The target was a single-stranded DNA-binding protein from Acetobacter: MRGTVNRVILVGNLGKDPLREDLENGVSRVSFPLATSESWSDQFQGKRKKMREWHQIVCLDQRLADLTMRKCRKGTQVLVEGGVTTRKCTLRTFRVNPTRTLRLFC

The starting binder was an antibody Fv, with heavy (HC) and light (LC) chains each numbered sequentially: VH: EVQLQQSGAELVKPGASVKLSCKASGYDFEYNFMHWVKQRPGQGLEWIGLIYPFNANTYYNEKFKTRATLTVDKSSSTAYMQLSSLTSEDSAVYYCARTDVDLPGLGFDVWGTGTTVTVSS VL: QIVLTQSPALMAASPGEKVTITCSVSSSVNSKYFHWYQQKSETSPKPWIYGASNLASGVPIRFSGSGSGTSYSLTISSLEAEDAATYYCQQKEKDLRTFGGGTKLEIK

All structures and binding outcomes here came from prediction rather than measurement.

The first variant put asparagine in place of HC Tyr59 and threonine in place of LC Lys92, and the modelled interface deteriorated sharply. The tyrosine had rested against target Asn25, while the lysine had formed a salt bridge with target Glu24 and a hydrogen bond to the backbone of target Leu23. The shorter replacements probably could not reach as far, but the variant could not be placed reliably on the target.

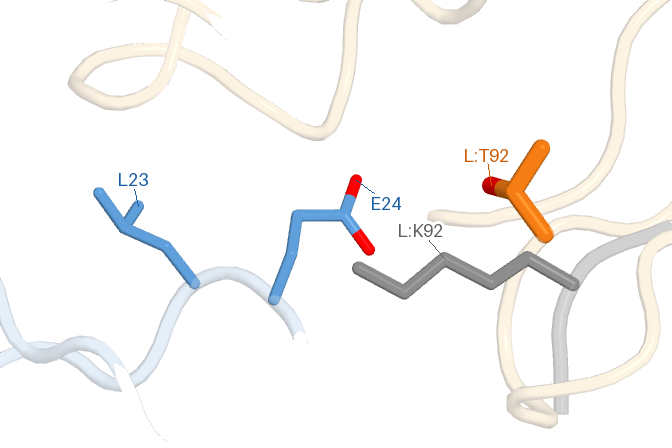
Threonine in place of LC Lys92 is overlaid on the earlier pose, with the old side chain gray, the new one orange, and target Leu23 and Glu24 blue. Here and below, any dashes link polar atoms that lie close in one sampled model; the text goes by what most predictions agree on, which may be fewer bonds.

With phenylalanine in place of HC Tyr52 and valine in place of HC Thr99, the second variant came out ahead in the prediction. The ring at HC 52 kept its packing against target Val27, although removing the hydroxyl cost a hydrogen bond to the backbone of target Leu60. HC 99 only grazed target Glu24 either way. Elsewhere, HC His35 gained a hydrogen bond to that glutamate, LC Lys92 lost its salt bridge, and HC Leu106 replaced HC Pro104 against target Leu23. The benefit may have come from this rearrangement. Both edits were carried forward in the best design so far.

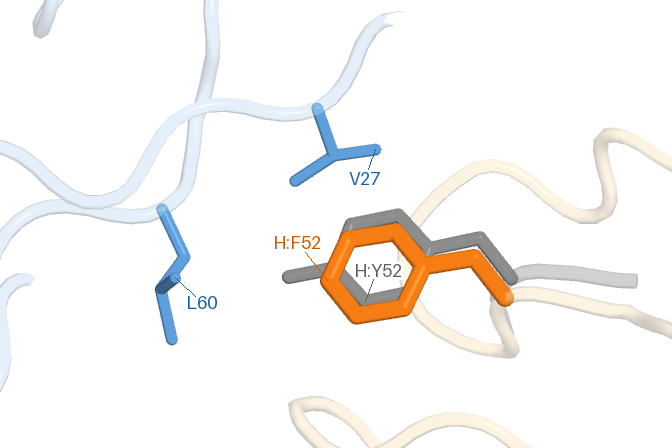
Phenylalanine in place of HC Tyr52 is shown with target Val27 and Leu60.

Glycine in place of HC Asn32 and tryptophan in place of HC Phe52 were predicted to diminish binding greatly. The tryptophan reached target Leu60 as well as Val27, but the pose shifted and HC Leu50 left target Asn25. The glycine gave up only a faint contact with target Arg103. A bulkier ring or a more flexible loop could have been responsible, and neither edit was kept.

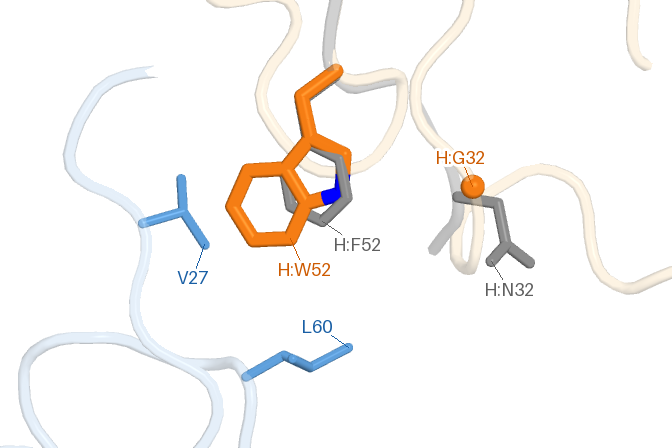
Tryptophan in place of HC Phe52 and glycine in place of HC Asn32 appear with target Val27 and Leu60, the old binder overlaid on the new pose.

Next came lysine in place of HC Leu106 and serine in place of LC Asp95, and the predicted effect was strongly negative. The leucine had packed against target Leu23, a nonpolar partner ill suited to a charge. The aspartate, despite lying against the like-charged target Glu24, had hydrogen-bonded to the backbone of target Asn25. Either loss may have mattered, but no dependable pose emerged to show the new contacts.

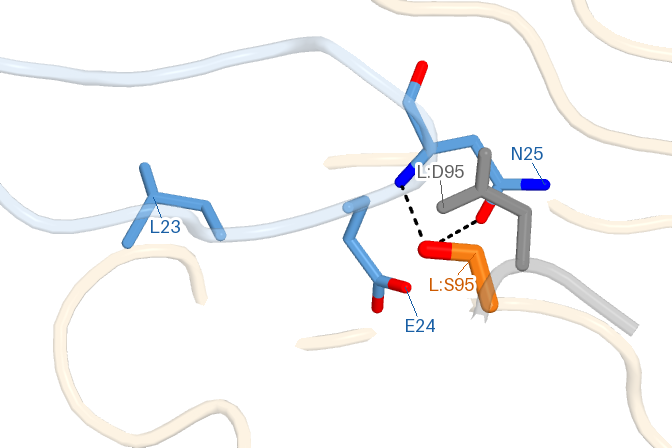
Serine in place of LC Asp95 is shown with target Leu23, Glu24 and Asn25.

A variant with tryptophan in place of HC Phe52 and histidine in place of LC Arg97 was predicted to bind far worse. The tryptophan again added packing against target Leu60. The histidine, usually neutral, offered target Glu24 a hydrogen bond where arginine had made a salt bridge. Lost charge pairing was a plausible cause, although tryptophan had now appeared in two unfavorable pairs.

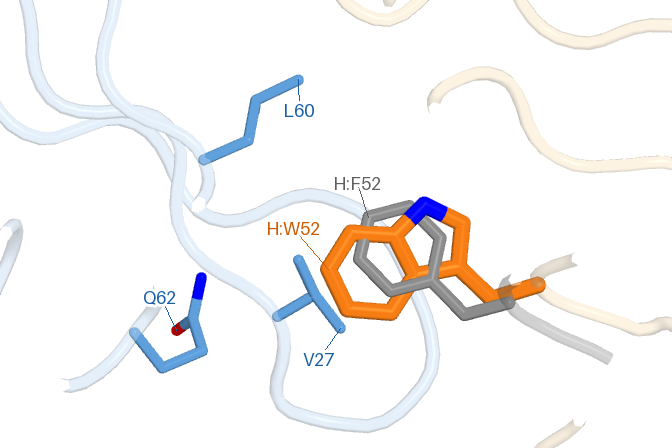
Tryptophan in place of HC Phe52 is shown with target Val27, Leu60 and Gln62.

Tyrosine in place of HC Asn32, together with threonine in place of HC Tyr59, came out far behind in the prediction. The threonine turned a marginal contact with target Asn25 into a hydrogen bond, while the new tyrosine found no lasting partner. HC Val101 gained a backbone hydrogen bond to target Arg29 but left target Leu60. The polar gains perhaps failed to repay that lost packing, or HC Asn32 may have been supporting its loop.

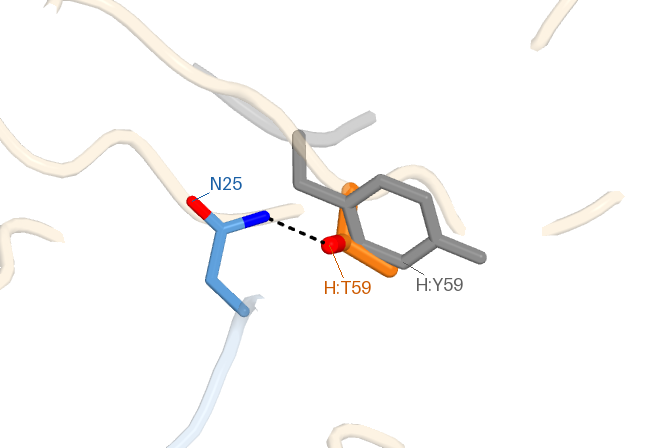
Threonine in place of HC Tyr59 is shown with target Asn25.

With glutamine in place of HC Phe54 and serine in place of HC Val101, the modelled interface improved. Phenylalanine had simply leaned on target Asp61. Glutamine kept that contact and hydrogen-bonded to the aspartate and to the backbone of target Gln62, suggesting that an amide suited this polar patch better. The serine retained valine's contact with target Leu60 but not with Leu23.

The pose also shifted. HC Asn57 formed hydrogen bonds to target Asn25 and HC Tyr31 reached target Asp61, while the contacts gained earlier by HC His35, Leu50 and Leu106 disappeared. In this model LC Lys92 again paired with target Glu24. Both edits joined the best design so far, though their contributions could not be separated.

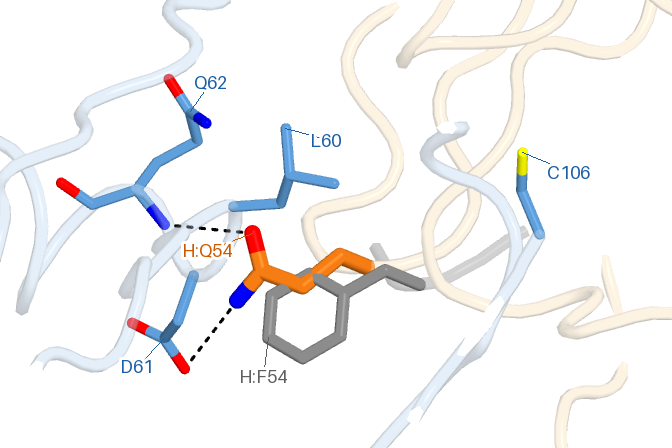
Glutamine in place of HC Phe54 is shown with target Leu60, Asp61 and Gln62.

The predicted effect of serine in place of HC Phe33 and glycine in place of HC Asn57 was strongly negative. The phenylalanine had spanned target Leu23, Glu24 and Val27, whereas serine only hydrogen-bonded to the glutamate. Glycine surrendered the asparagine's hydrogen bonds to target Asn25 and its packing against Val27. Such small residues probably left this stretch of the target poorly covered.

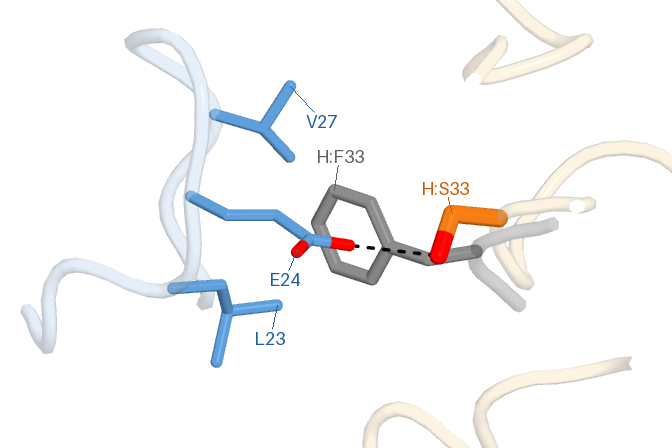
Serine in place of HC Phe33 is shown with target Leu23, Glu24 and Val27.

Arginine in place of HC Tyr31 and alanine in place of HC Ser101 gave a variant predicted to bind much worse. Both positions still touched target Leu60, but arginine lost the tyrosine's contact with target Asp61 and formed no salt bridge, despite its opposite charge. Hydrogen bonds from HC Gln54 to target Gln62 and from HC Asn57 to target Asn25 also vanished, suggesting a disturbance beyond the edited sites.

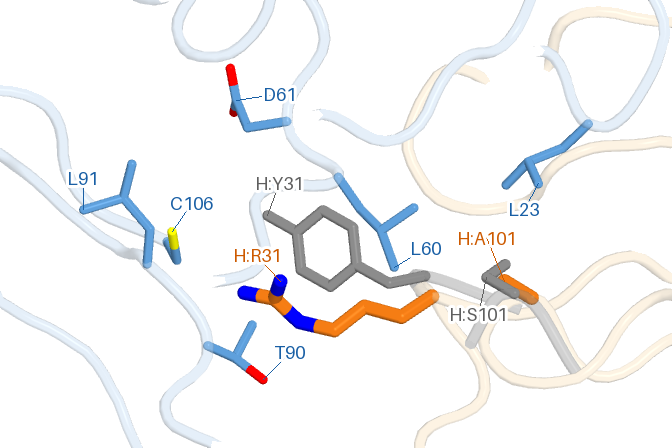
Arginine in place of HC Tyr31 and alanine in place of HC Ser101 appear with target Leu23, Leu60 and Asp61.

Histidine in place of HC Tyr59 and tyrosine in place of HC Asp102 left predicted binding essentially unchanged. The histidine preserved ring packing against target Asn25. The new tyrosine traded a salt bridge with target Arg29 for a backbone hydrogen bond to it, and lay against target Val58, Leu60 and Arg87. Added packing may have offset the lost charge pair, and the best design so far was retained.

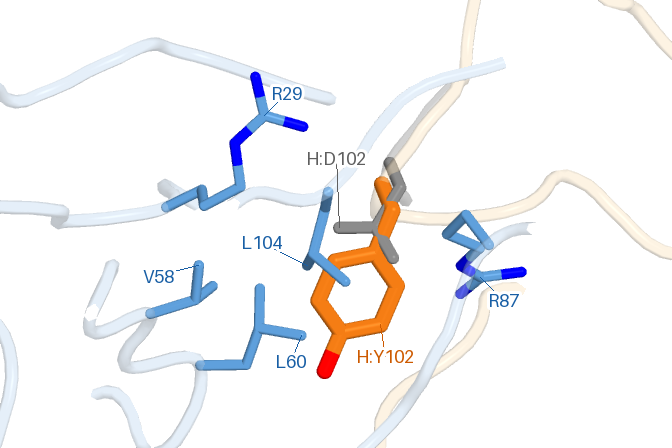
Tyrosine in place of HC Asp102 is shown with target Arg29, Val58, Leu60 and Arg87.

When glycine was put in place of HC Ala56 and phenylalanine in place of HC Ser101, the modelled interface deteriorated markedly. HC 56 had no stable target contact before or after. The phenylalanine touched target Arg29 in addition to Leu60, but HC Asn57 lost its hold on target Asn25 and Val27. Either the added bulk or a flexible neighboring glycine could have dislodged the asparagine.

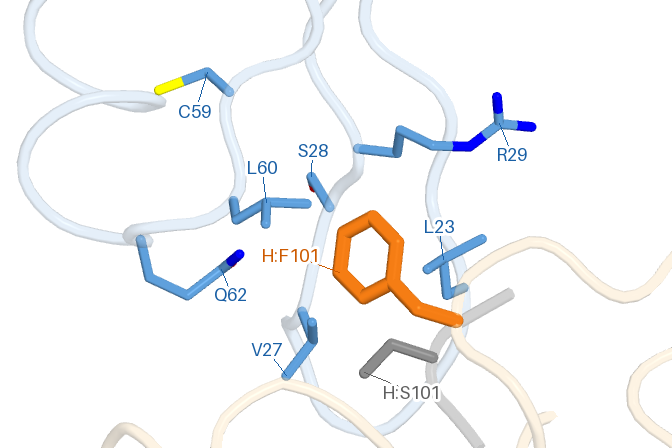
Phenylalanine in place of HC Ser101 is shown with target Leu23, Arg29 and Leu60.

Phenylalanine in place of HC Tyr31 and tryptophan in place of HC Phe33 came out behind in the prediction. Each ring kept its predecessor's partners, yet HC Leu50 moved from target Glu24 to Asn25, and HC Asn57 lost contact with target Val27 and its hydrogen bond to the Asn25 side chain. Even these conservative edits seemed to unsettle their neighbors.

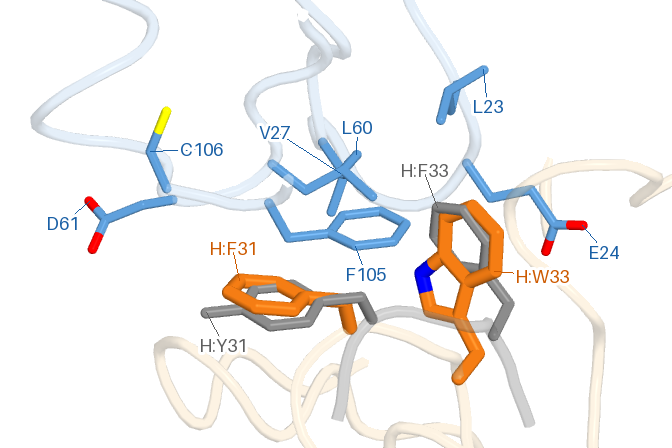
Phenylalanine in place of HC Tyr31 and tryptophan in place of HC Phe33 appear with target Leu23, Glu24, Val27, Leu60 and Asp61.

Serine in place of HC Tyr59, paired with tryptophan in place of HC Asp100, was predicted to diminish binding. The serine still met target Asn25, and the tryptophan merely brushed target Arg87 from a previously unengaged position. The cost may have been indirect, since HC Asn57 left target Val27 and LC Lys92 lost its salt bridge with target Glu24.

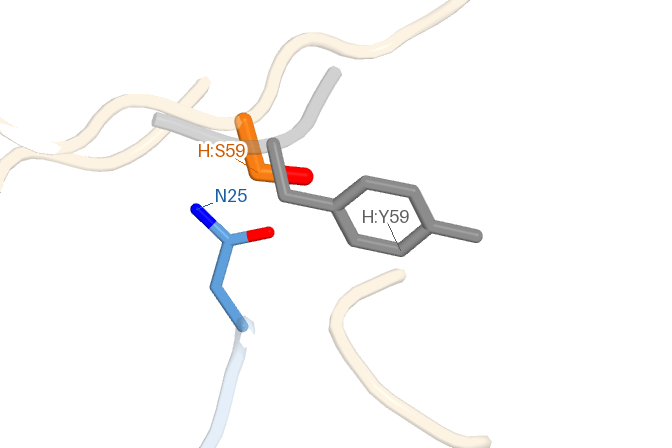
Serine in place of HC Tyr59 is shown with target Asn25.

The variant carrying valine in place of HC Tyr31 and glutamate in place of HC Asp100 was predicted to bind far worse. Valine kept target Leu60 but appeared too short to reach Asp61, while HC 100 remained without a steady partner. HC Asp102 gained a salt bridge with target Arg103, which apparently did not compensate as LC Lys92 lost its own with target Glu24 and HC Asn57 left target Val27.

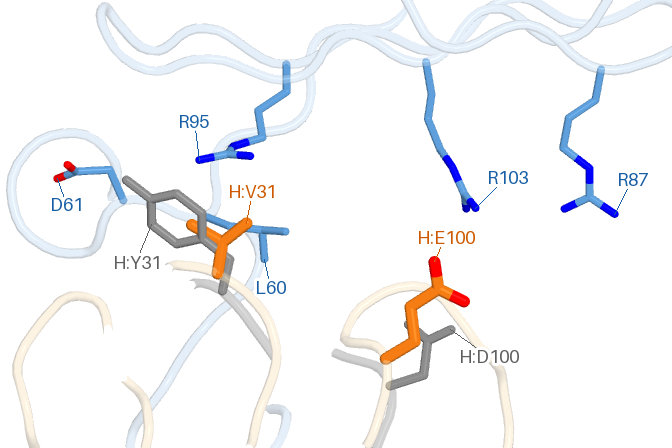
Valine in place of HC Tyr31 and glutamate in place of HC Asp100 appear with target Leu60, Asp61, Arg87, Arg95 and Arg103.

For isoleucine in place of HC Tyr31 and lysine in place of HC Asn57, the predicted effect was negative. Isoleucine likewise touched target Leu60 without reaching Asp61. Lysine preserved the hydrogen bond to the backbone of target Asn25, but lost the one to its side chain and the packing against target Val27. Each replacement seemed to do only part of the original residue's job.

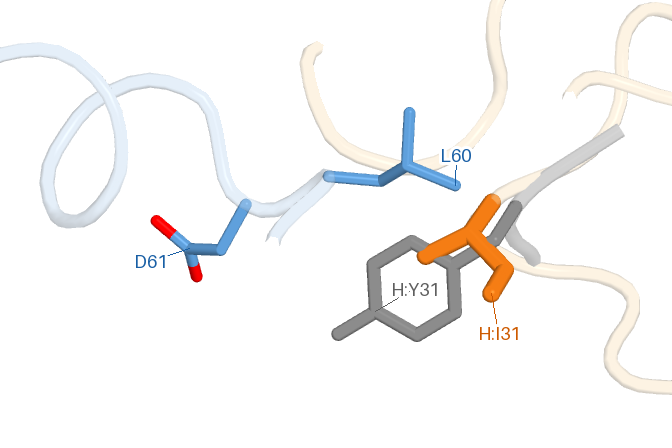
Isoleucine in place of HC Tyr31 is shown with target Leu60 and Asp61.

With isoleucine in place of HC Asp100 and lysine in place of LC Arg97, the modelled interface deteriorated severely. Neither residue at HC 100 engaged the target consistently. Lysine conserved the positive charge, yet hydrogen-bonded to target Asn25 instead of pairing with Glu24, and LC Asp95 also drew away from that glutamate. As with the earlier histidine, this hinted that arginine's reach and broad charged head mattered.

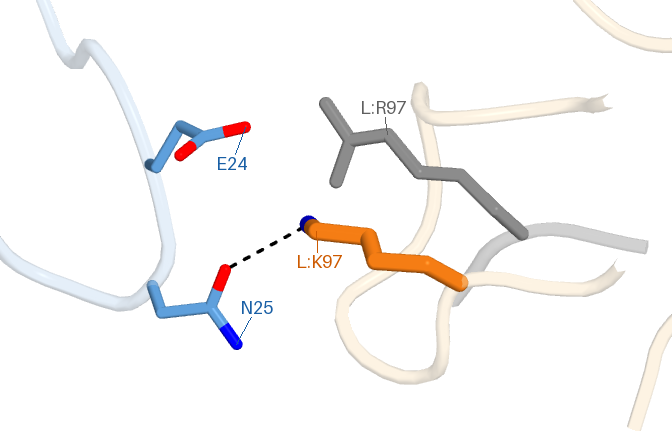
Lysine in place of LC Arg97 is shown with target Glu24 and Asn25.

Lysine in place of HC Gln54 and glutamate in place of HC Arg98 came out far behind in the prediction. The lysine lost the glutamine's contacts with target Asp61 and Gln62. The glutamate formed a salt bridge with target Arg87 where arginine had no regular partner, but the pose shifted, separating HC Phe33 from target Leu23 and breaking the hydrogen bonds of HC Asn57 to target Asn25. These losses probably outweighed the new charge pair.

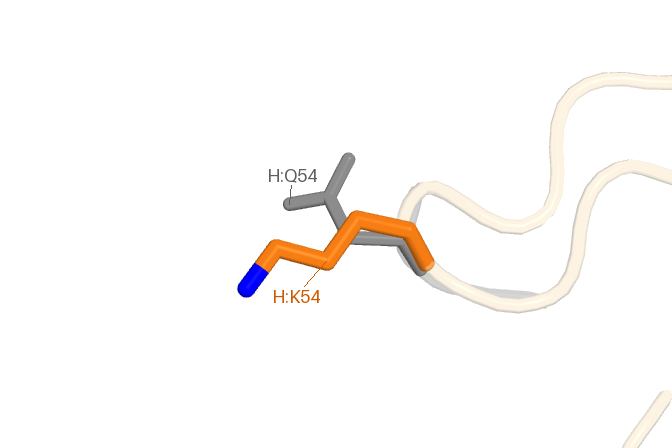
Lysine in place of HC Gln54 is shown with the old binder overlaid on the new pose and no target residue near enough to draw.

The best design overall was the seventh variant, with phenylalanine in place of HC Tyr52, glutamine in place of HC Phe54, valine in place of HC Thr99 and serine in place of HC Val101. It was predicted to bind far better than the starting design, with moderate confidence in the modelled interface.

Its sequence was: VH: EVQLQQSGAELVKPGASVKLSCKASGYDFEYNFMHWVKQRPGQGLEWIGLIFPQNANTYYNEKFKTRATLTVDKSSSTAYMQLSSLTSEDSAVYYCARVDSDLPGLGFDVWGTGTTVTVSS VL: QIVLTQSPALMAASPGEKVTITCSVSSSVNSKYFHWYQQKSETSPKPWIYGASNLASGVPIRFSGSGSGTSYSLTISSLEAEDAATYYCQQKEKDLRTFGGGTKLEIK

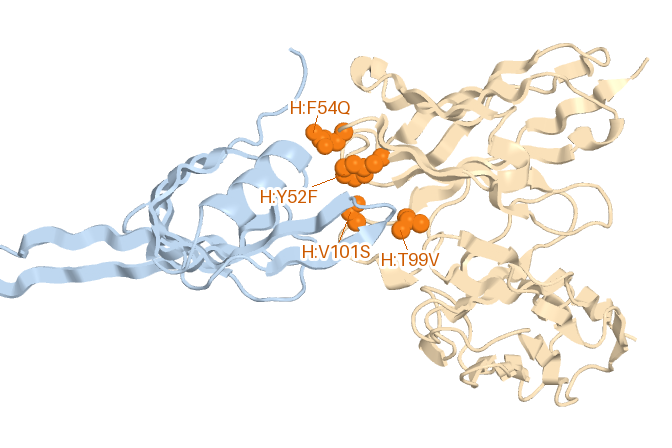
The final complex is shown with the target pale blue, the binder pale orange, and the side chains that differ from the start as orange spheres.

The predictions favored a binder that held the target's Leu23 to Arg29 stretch together with its Leu60 to Gln62 patch, although paired edits made each positional preference an inference. On the first stretch, they favored phenylalanines at HC 33 and HC 52 over the nonpolar surface, an amide at HC 57 and a ring at HC 59 beside target Asn25, and the positive LC Lys92 and LC Arg97 facing target Glu24. HC Asp102 paired with target Arg29, though tyrosine appeared tolerable there. On the second patch, they favored HC Tyr31 spanning target Leu60 and Asp61, a small serine at HC 101, and a hydrogen-bonding glutamine at HC 54.

The predictions went against variants with tryptophan at HC 33 or HC 52, with replacements for HC Tyr31, HC Asn57 or LC Arg97, or with edits at HC Asn32 or HC Asp100, little as those two touched the target. New contacts elsewhere brought no predicted gain when the network around target Glu24 and Asn25 in the best design was loosened.